# Side-chain replacements in a nanobody against the transferase Sfp

The site on Sfp, a 4'-phosphopantetheinyl transferase from Bacillales, posed a mixed chemical problem. Aromatic and aliphatic side chains shared the surface with charged residues and polar backbone, so a binder had to cover nonpolar groups without leaving polar ones stripped of water and unpaired.

Target sequence: MTIEVYAVRLSGEPEAGIMQQLYDCVSEEKQAKAASLKQPEDQCRTLVGEALARWLIGQKWGLRPSDIRYIHNAYGKPSLDGFPNIHFNVSHSGEWVVCAISEQPVGIDIERQQYIDFSWSYHYFASEEAYDLQQRPFAERLPYFYDLWTLKESFIKQRGVGLSLPLDRFAVRVTSEGNPVLLHSPDLKEYWFKQYPVDGPYKLAVCGQERDFAEELTVLPFDTFVKSLVSVQPVS

Starting nanobody sequence: QVQLVESGGGLVQAEGSLRLSCLVSGDYFSDGDIGWYRQAPGKQREFVARIKGGIFRTYADSVRGRFTISKDNSKKTLYLQMGSLQPEDTAVYYCRLDGKYDYWGQGTQVTVSS

A model of the two together, with the target as the first chain:
């Protein structure tokens, strides 16, 4: 099964009618979460995250909205009740919301690149990763830090274990050919990564338990995405 | 339930310094990304600084080299040391627990006079 990756670019502040449509497309729990947020852009981002995942699952596997019921593991990773072969993961940063779908466990992470203070950060990565950062010219260290961070976060999210896996217990590298690899794993399973370019100062990484990834990120224009949601009944 | 309470704002002259504090109640202080945002009059709220993953300090370009974020886990307190302040730094400063929880404080006013 090919791992597929979708992205929605958020439009500024959506009209009230569009916001209501987004509210209607997510669970009551997500509605309550979004309503508790103070900023409209935070509300929109969290609503789009669940709406995108639900829409993709419905389209890919032909499920009705009432069939899409989330359960959460001990670390908060959502999965589908009654559908153990449907896997998804959501991430958002800045103006982007992204979702990966697969028939095997999958993790996705997107991060807007921001200045980072390297003066005390190296000791929290695996020694191979810290060495790789230190060997790069200063101008390349920030982009590479976010390569490592998104790759490592996608791995942790794919496993669904949250912070229980220390960052120094596994190591990743982007080779000179531009290929992300796992240098050593905390277990005997095989894992694969793919990075996708995203418009703006972002890094996007996906980790899966199968080698076959969609070659390109599928970007859904916001208005097109919202219109496609109107044909879907509320999930609760 | 998590509450974030900012303090340490006030009036300061240009090139001056201030230290902001954010006291976090509840058990979630070390579980998420935590940071500072600000909103100047008539402008959108903007990112200032964040401790990501409990470890990595990140900064907006407009404050790098002038501001330092830190935290004290035993006191459940987030700090922002602001130096070389300019009138453009005048804003309400908000503490935020990012990610899974997305909690905001009520804000503390910082005013930098020329």
């Amino acid at each position: 099964m090919t791992i597929e990756v979708y992205a929605v670019r958020l439009s500024g502040e959506p009209e009230a009618g569009i916001m209501q449509q987004l509210y209607d497309c997510v669970s009551e729990e997500k509605q309550a979460k979004a309503a508790s947020l103070k900023q409209p852009e935070d509300q929109c981002r969290t609503l789009v995250g669940e709406a995108l995942a639900r829409w993709l699952i419905g389209q890919k596997w032909g499920l009705r909205p009432s069939d899409i019921r989330y359960i959460h593991n001990a670390y908060g990773k959502p999965s589908l009740d009654g559908f153990p072969n449907i896997h998804f993961n959501v991430s958002h940063s800045g103006e982007w919301v992204v979702c990966a779908i697969s028939e095997q466990p999958v993790g996705i992470d997107i991060e807007r690149q921001q200045y980072i203070d390297f003066s005390w950060s190296y000791h929290y990565f695996a020694s191979e990763e810290a060495y790789d950062l230190q060997q790069r010219p200063f101008a390349e260290r920030l982009p590479y830090f976010y390569d490592l961070w998104t790759l490592k976060e996608s791995f942790i999210k794919q496993r669904g274990v949250g912070l229980s896996l220390p960052l120094d217990r596994f190591a990743v590298r982007v080779t000179s050919e531009g290929n992300p690899v796992l240098l050593h794993s905390p277990d005997l399973k095989e894992y694969w990564f793919k990075q996708y370019p995203v418009d703006g100062p972002y890094k996007l990484a996906v980790c899966g338990q199968e080698r076959d990834f969609a070659e390109e990120l599928t970007v859904l224009p916001f208005d097109t995405f919202v219109k496609s949601l109107v044909s879907v009944q509320p999930v609760s | 339930q998590v509450q974030l309470v900012e303090s340490g704002g006030g009036l300061v002259q240009a090139e001056g310094s201030l230290r902001l504090s954010c006291l976090v109640s509840g058990d979630y202080f070390s579980d998420g990304d935590i940071g500072w945002y600000r909103q100047a009059p008539g402008k959108q709220r903007e990112f200032v600084a964040r401790i990501k993953g409990g470890i990595f300090r990140t900064y907006a370009d407009s404050v790098r080299g002038r501001f330092t974020i830190s935290k004290d886990n035993s006191k459940k307190t987030l700090y922002l040391q602001m130096g070389s302040l300019q009138p453009e730094d005048t804003a309400v400063y908000y503490c935020r627990l990012d990610g899974k929880y997305d909690y905001w404080g009520q804000g503390t006013q910082v005013t930098v006079s020329s």

All structures and outcomes came from computation, and none from experiment. Residues were numbered sequentially along each chain, not by an antibody scheme.

## Trial 1

Binder aspartate 31, a CDR1 residue that grazed target Leu163, was changed to leucine. The predicted effect was a looser hold than that of the starting design, which remained the current lead. The variant could not be placed reliably on the target, so no contacts were available to explain the loss.

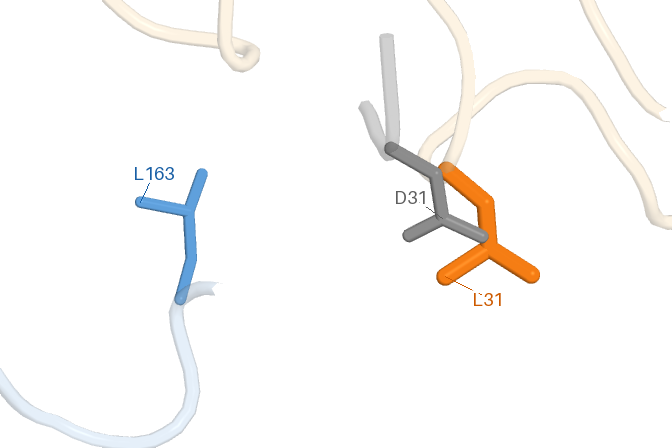
Aspartate 31 to leucine near target Leu163, with the old side chain gray, the new one orange and the target blue. These views use one predicted model apiece and draw its polar contacts as dashes; some don't hold up in repeat predictions, and the text doesn't count them.

## Trial 2

Binder phenylalanine 56, in CDR2, was changed to leucine. Its ring had rested against target Ile116, Ser121, Phe125, Phe145 and Trp149. After the replacement, predicted affinity was far higher, and the variant became the current lead.

Leucine kept target Ile116, Phe145 and Trp149, while neighboring binder Ile55 gained target Trp149 and Leu167. The smaller, more flexible side chain probably let the loop settle better into this hydrophobic patch, despite touching less of it directly.

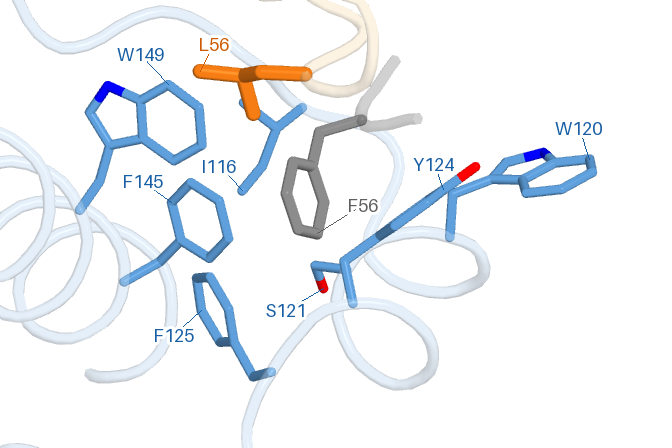
Phenylalanine 56 to leucine among target Ile116, Phe125, Phe145 and Trp149.

## Trial 3

Binder threonine 58, which lay in CDR2 against target Ile116, was changed to valine. With this replacement, the modelled hold tightened, and valine was carried forward. It now leaned on target Gln114. Exchanging a hydroxyl for a methyl group preserved the branched shape and may have lowered the cost of shedding water.

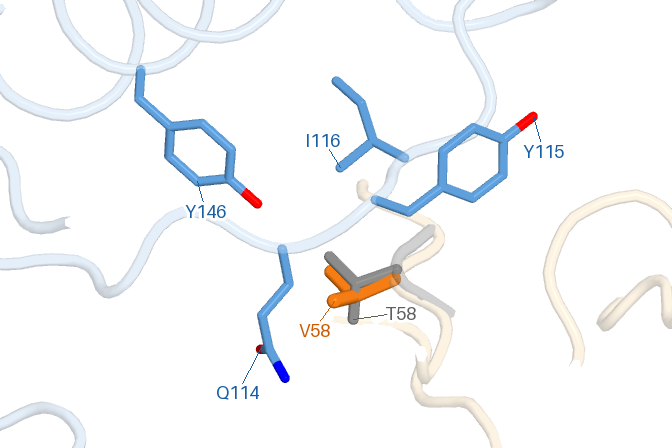
Threonine 58 to valine beside target Gln114, Tyr115, Ile116 and Tyr146.

## Trial 4

Binder isoleucine 34, a CDR1 residue without persistent target contact, was changed to valine. The variant was predicted to hold on about as tightly as the current lead and was not kept. Valine also stayed clear of the target, which probably explained the indifference.

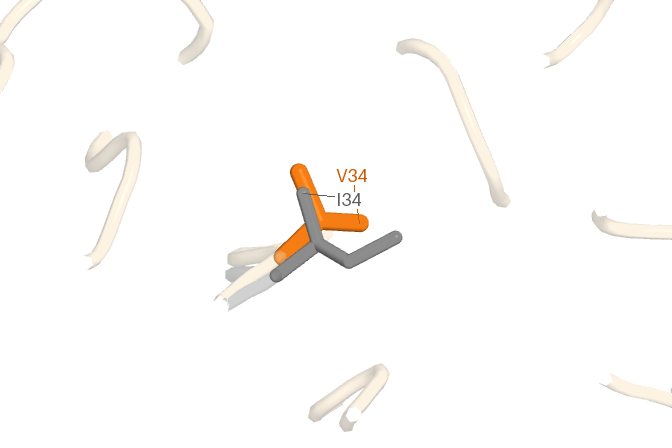
Isoleucine 34 to valine, with no target residue near enough to draw.

## Trial 5

Binder tyrosine 101, in CDR3, was changed to tryptophan. It had covered Ala32, Lys33 and Ser36 on a target helix. All told, the variant was computed to bind about as strongly, and the current lead stood.

Tryptophan retained target Ala32 and Lys33 but not Ser36, and binder Lys100 gained a backbone hydrogen bond to target Lys33. Either aromatic ring seemed adequate here.

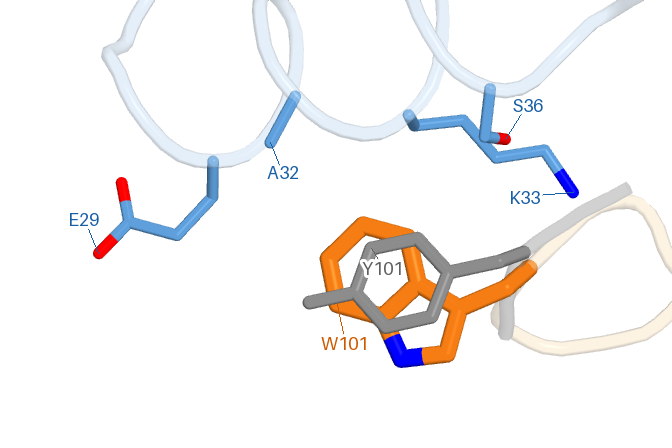
Tyrosine 101 to tryptophan beside target Ala32, Lys33 and Ser36.

## Trial 6

Binder aspartate 31 was changed to glycine, and isoleucine 55 to valine. The former had skimmed target Leu163, and the latter, in CDR2, had touched target Tyr124, Trp149 and Leu167. Predicted recognition roughly equalled that of the current lead, and neither replacement was adopted.

Glycine made no lasting contact, and valine no longer reached target Leu167. Both lost contacts appeared dispensable, unless opposing effects had cancelled.

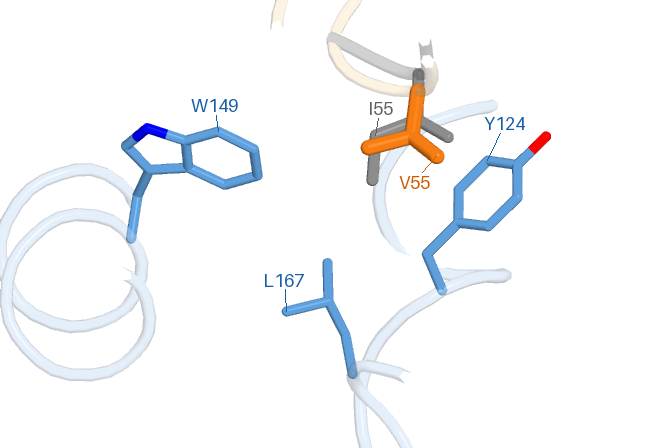
Isoleucine 55 to valine near target Tyr124, Trp149 and Leu167.

## Trial 7

Binder isoleucine 55 was changed to tryptophan, and arginine 96 to tyrosine. The isoleucine had contacted target Tyr124, Trp149 and Leu167, while the CDR3 arginine had formed a salt bridge with target Asp42. The computed effect was a far looser hold, and the pair was discarded.

Tryptophan spread further, onto target Trp120, Ser121 and Phe125, but tyrosine found no stable partner, and binder Asp102 lost its hydrogen bond to the target Lys38 backbone. The polar losses may have outweighed the added packing, although the replacements were not separated.

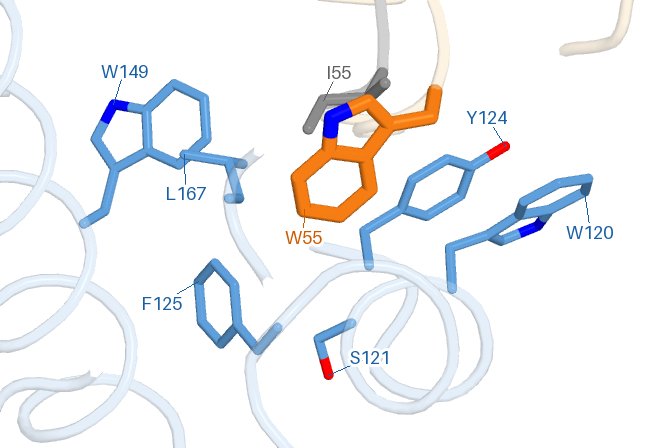
Isoleucine 55 to tryptophan among target Trp120, Tyr124, Phe125, Trp149 and Leu167.

## Trial 8

Binder isoleucine 55, in contact with target Tyr124, Trp149 and Leu167, was changed to valine alone. Afterward, the expected affinity was about the same, so isoleucine stayed. Valine again gave up only target Leu167, suggesting that a shorter aliphatic group sufficed against the aromatic rings.

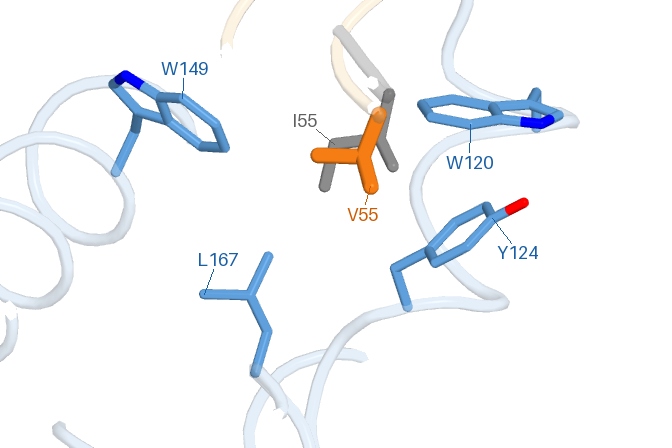
Isoleucine 55 to valine beside target Trp120, Tyr124, Trp149 and Leu167.

## Trial 9

Binder aspartate 31 was changed to valine, and lysine 100, in CDR3, to tryptophan. They had only brushed target Leu163 and Lys33, respectively. With both replacements, the predicted hold was essentially unchanged, and the current lead was retained.

The binder shifted, bringing valine onto target Tyr75 and Leu163, and tryptophan onto a target patch including Tyr70, His72 and Pro78. Salt bridges from binder Arg96 to target Asp42 and from binder Asp98 to target Lys33 disappeared, though binder Arg45 took over the pairing with Asp42. Gains and losses apparently balanced.

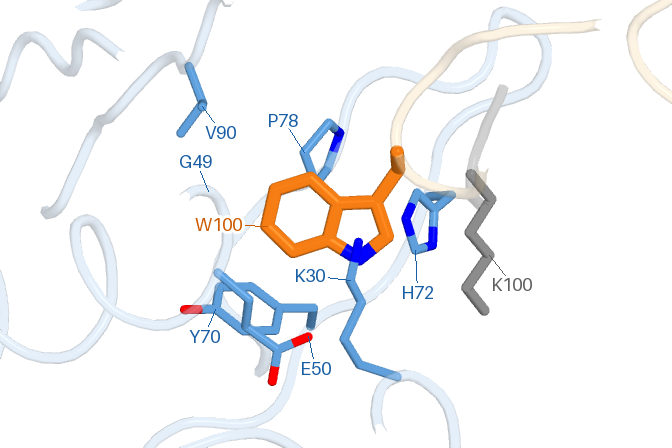
Lysine 100 to tryptophan near target Lys30, Tyr70, His72 and Pro78, with the old binder laid onto the new pose.

## Trial 10

Binder arginine 96, the salt-bridge partner of target Asp42, was changed to glycine. The variant was predicted to hold on far more loosely than the current lead and was dropped. No dependable bound arrangement emerged. Glycine, like tyrosine earlier, could not supply the positive charge, a plausible cause, and it may also have made CDR3 floppier.

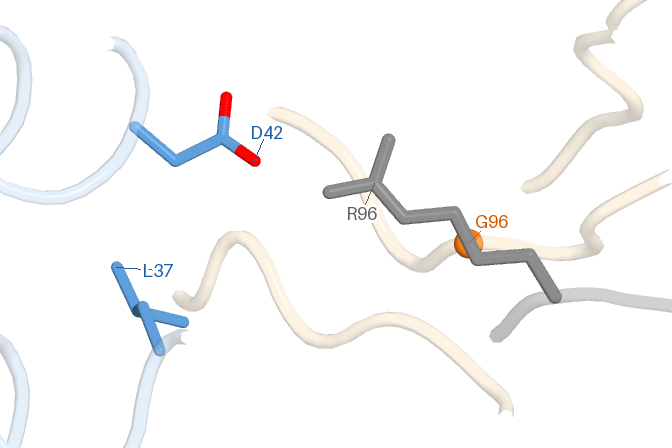
Arginine 96 to glycine near target Leu37 and Asp42.

## Trial 11

In CDR2, binder arginine 50 was changed to tyrosine, and tyrosine 59 to asparagine. The arginine had lightly touched target Gln114, and Tyr59 had lain against target Tyr115, their backbones hydrogen-bonded. Overall, the variant was modelled to bind more weakly and was set aside.

The new residues kept the same partners, so the contacts did not explain the decline or show which replacement caused it.

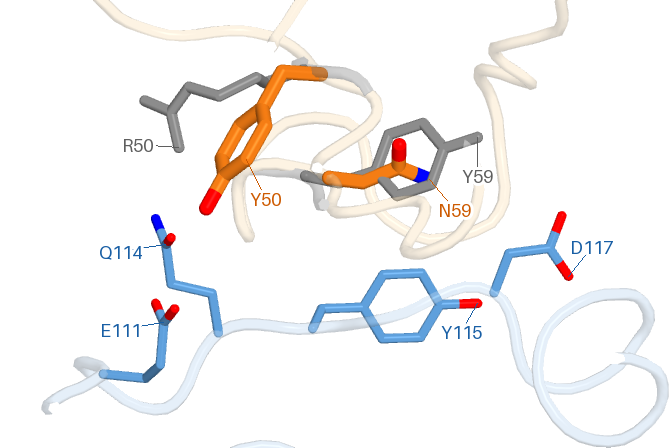
Tyrosine 59 to asparagine and arginine 50 to tyrosine near target Glu111, Gln114, Tyr115 and Asp117.

## Trial 12

Binder aspartate 102, in CDR3, was changed to tryptophan. It had nestled against target Ser36 and Leu37, with hydrogen bonds from its backbone to Ser36 and from its side chain to the target Lys38 backbone. Predicted recognition was far poorer than in the current lead, which was kept.

Tryptophan touched target Lys33 and Leu37 and preserved the bond to Ser36, but not that to Lys38. Binder Arg96 also parted from target Asp42. The bulky ring could not accept a hydrogen bond as the carboxylate had, and probably disturbed its neighbors.

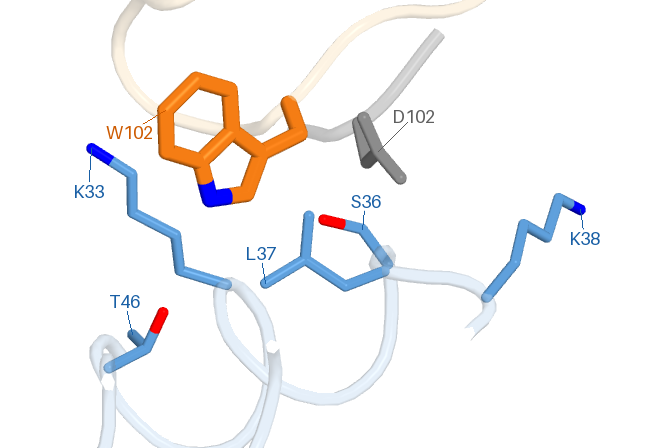
Aspartate 102 to tryptophan beside target Lys33, Ser36, Leu37 and Lys38.

## Trial 13

Binder lysine 52 was changed to tyrosine, and tyrosine 101 to isoleucine. The CDR2 lysine had formed a salt bridge with target Glu111, and Tyr101 had covered target Ala32, Lys33 and Ser36. The predicted result was a much looser hold, and neither replacement survived.

The new tyrosine met target Tyr124 and Trp149, while isoleucine scarcely reached target Lys33. The binder moved, and its salt bridges to target Glu111, Asp42 and Lys33 were gone. Lost charge pairing likely contributed, but either replacement could have driven the movement.

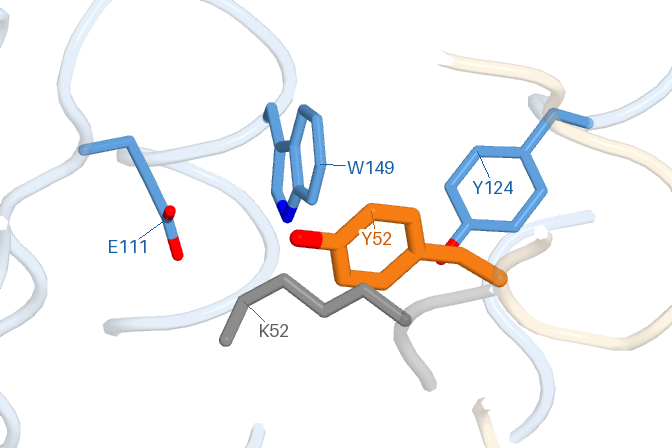
Lysine 52 to tyrosine near target Glu111, Tyr124 and Trp149.

## Trial 14

In CDR2, binder glycine 53 was changed to serine, and arginine 57 to proline. The glycine had grazed target Leu163, and the arginine had touched target Trp120 and shared a backbone hydrogen bond with target Asp117. After these replacements, computed affinity was higher, and both entered the current lead.

Serine met target Trp149, while proline kept Trp120 without the bond to Asp117. Binder Ile55 left target Tyr124 but gained Leu163 and a backbone hydrogen bond to Trp120. Both replacements restricted backbone freedom and may have steadied a well-fitting loop, though neither was tested alone.

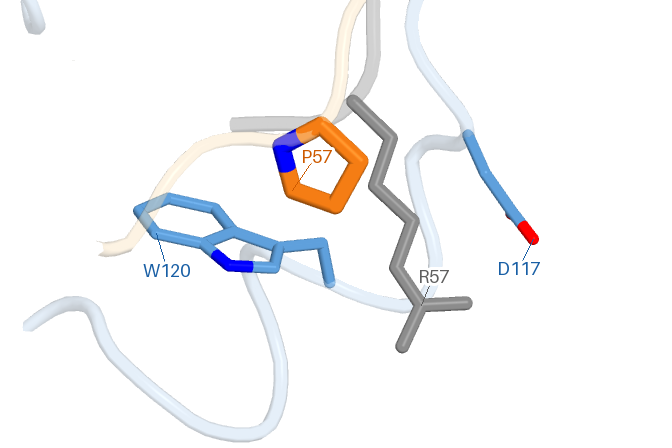
Arginine 57 to proline beside target Asp117 and Trp120.

## Trial 15

Binder tyrosine 59, which engaged target Tyr115 through packing and a hydrogen bond between backbones, was changed to proline. With this replacement, the modelled hold loosened greatly, and tyrosine was retained.

Proline still touched target Tyr115, but the hydrogen bond vanished, as did the contact between binder Val58 and target Ile116. Proline's lack of an amide hydrogen was a likely cause, consistent with the milder decline of the asparagine-containing variant, which had kept the bond.

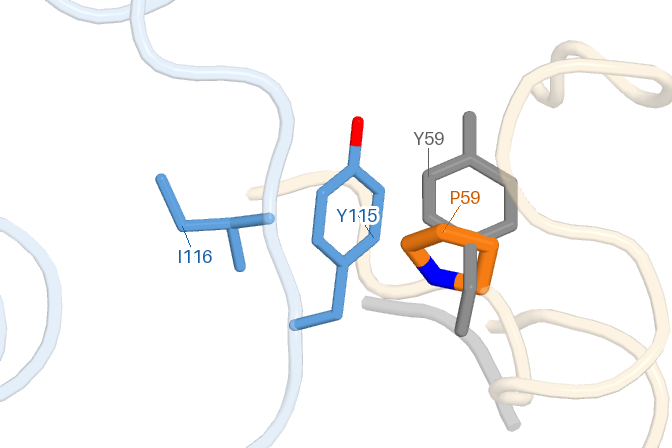
Tyrosine 59 to proline beside target Tyr115 and Ile116.

## Trial 16

Binder serine 53 and valine 58 were each changed to isoleucine. The serine had touched target Trp149, and the valine target Gln114 and Ile116. The variant was expected to hold on more loosely than the current lead and was not adopted.

Binder Ile53 added target Leu163, but Ile58 lost target Ile116, and binder Arg45 approached the likewise positive target Lys38. Crowding at either position, or that repulsion, may have been responsible.

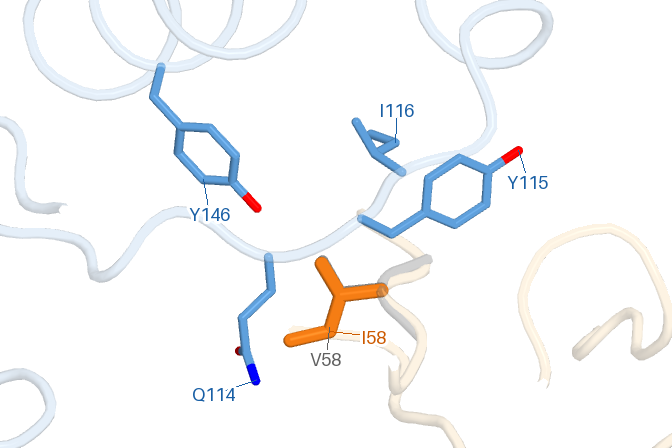
Valine 58 to isoleucine near target Gln114, Tyr115, Ile116 and Tyr146.

## The final design and the target's preferences

The best design, from trial 14, combined glycine 53 to serine, phenylalanine 56 to leucine, arginine 57 to proline and threonine 58 to valine. It was predicted to bind far better than the starting nanobody, with a confidently modelled interface.

Final sequence: QVQLVESGGGLVQAEGSLRLSCLVSGDYFSDGDIGWYRQAPGKQREFVARIKSGILPVYADSVRGRFTISKDNSKKTLYLQMGSLQPEDTAVYYCRLDGKYDYWGQGTQVTVSS

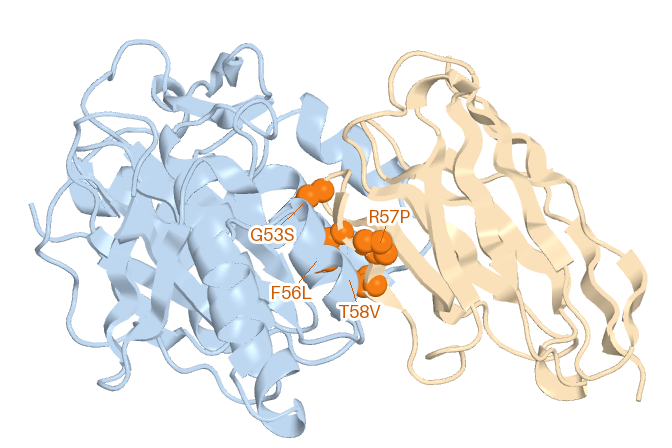
The whole final complex, with the target pale blue, the binder pale orange and side chains differing from the start as orange spheres.

The predictions favored compact CDR2 side chains on the hydrophobic surface around target Ile116, Trp120, Phe145 and Trp149. In the binder, this meant leucine at 56, valine at 58, isoleucine or valine at 55, and serine at 53 together with proline at 57.

They also favored keeping the polar anchors: binder Lys52, Arg96 and Asp98 opposite target Glu111, Asp42 and Lys33, respectively, binder Asp102 at the target Lys38 backbone, and binder Tyr59 bonded to the target Tyr115 backbone. Binder position 101 accepted tyrosine or tryptophan. The models argued against proline at 59, leucine at 31, enlarging 53 and 58 together, and trading charged anchors for aromatic bulk, since touching more of the target did not reliably improve predicted binding.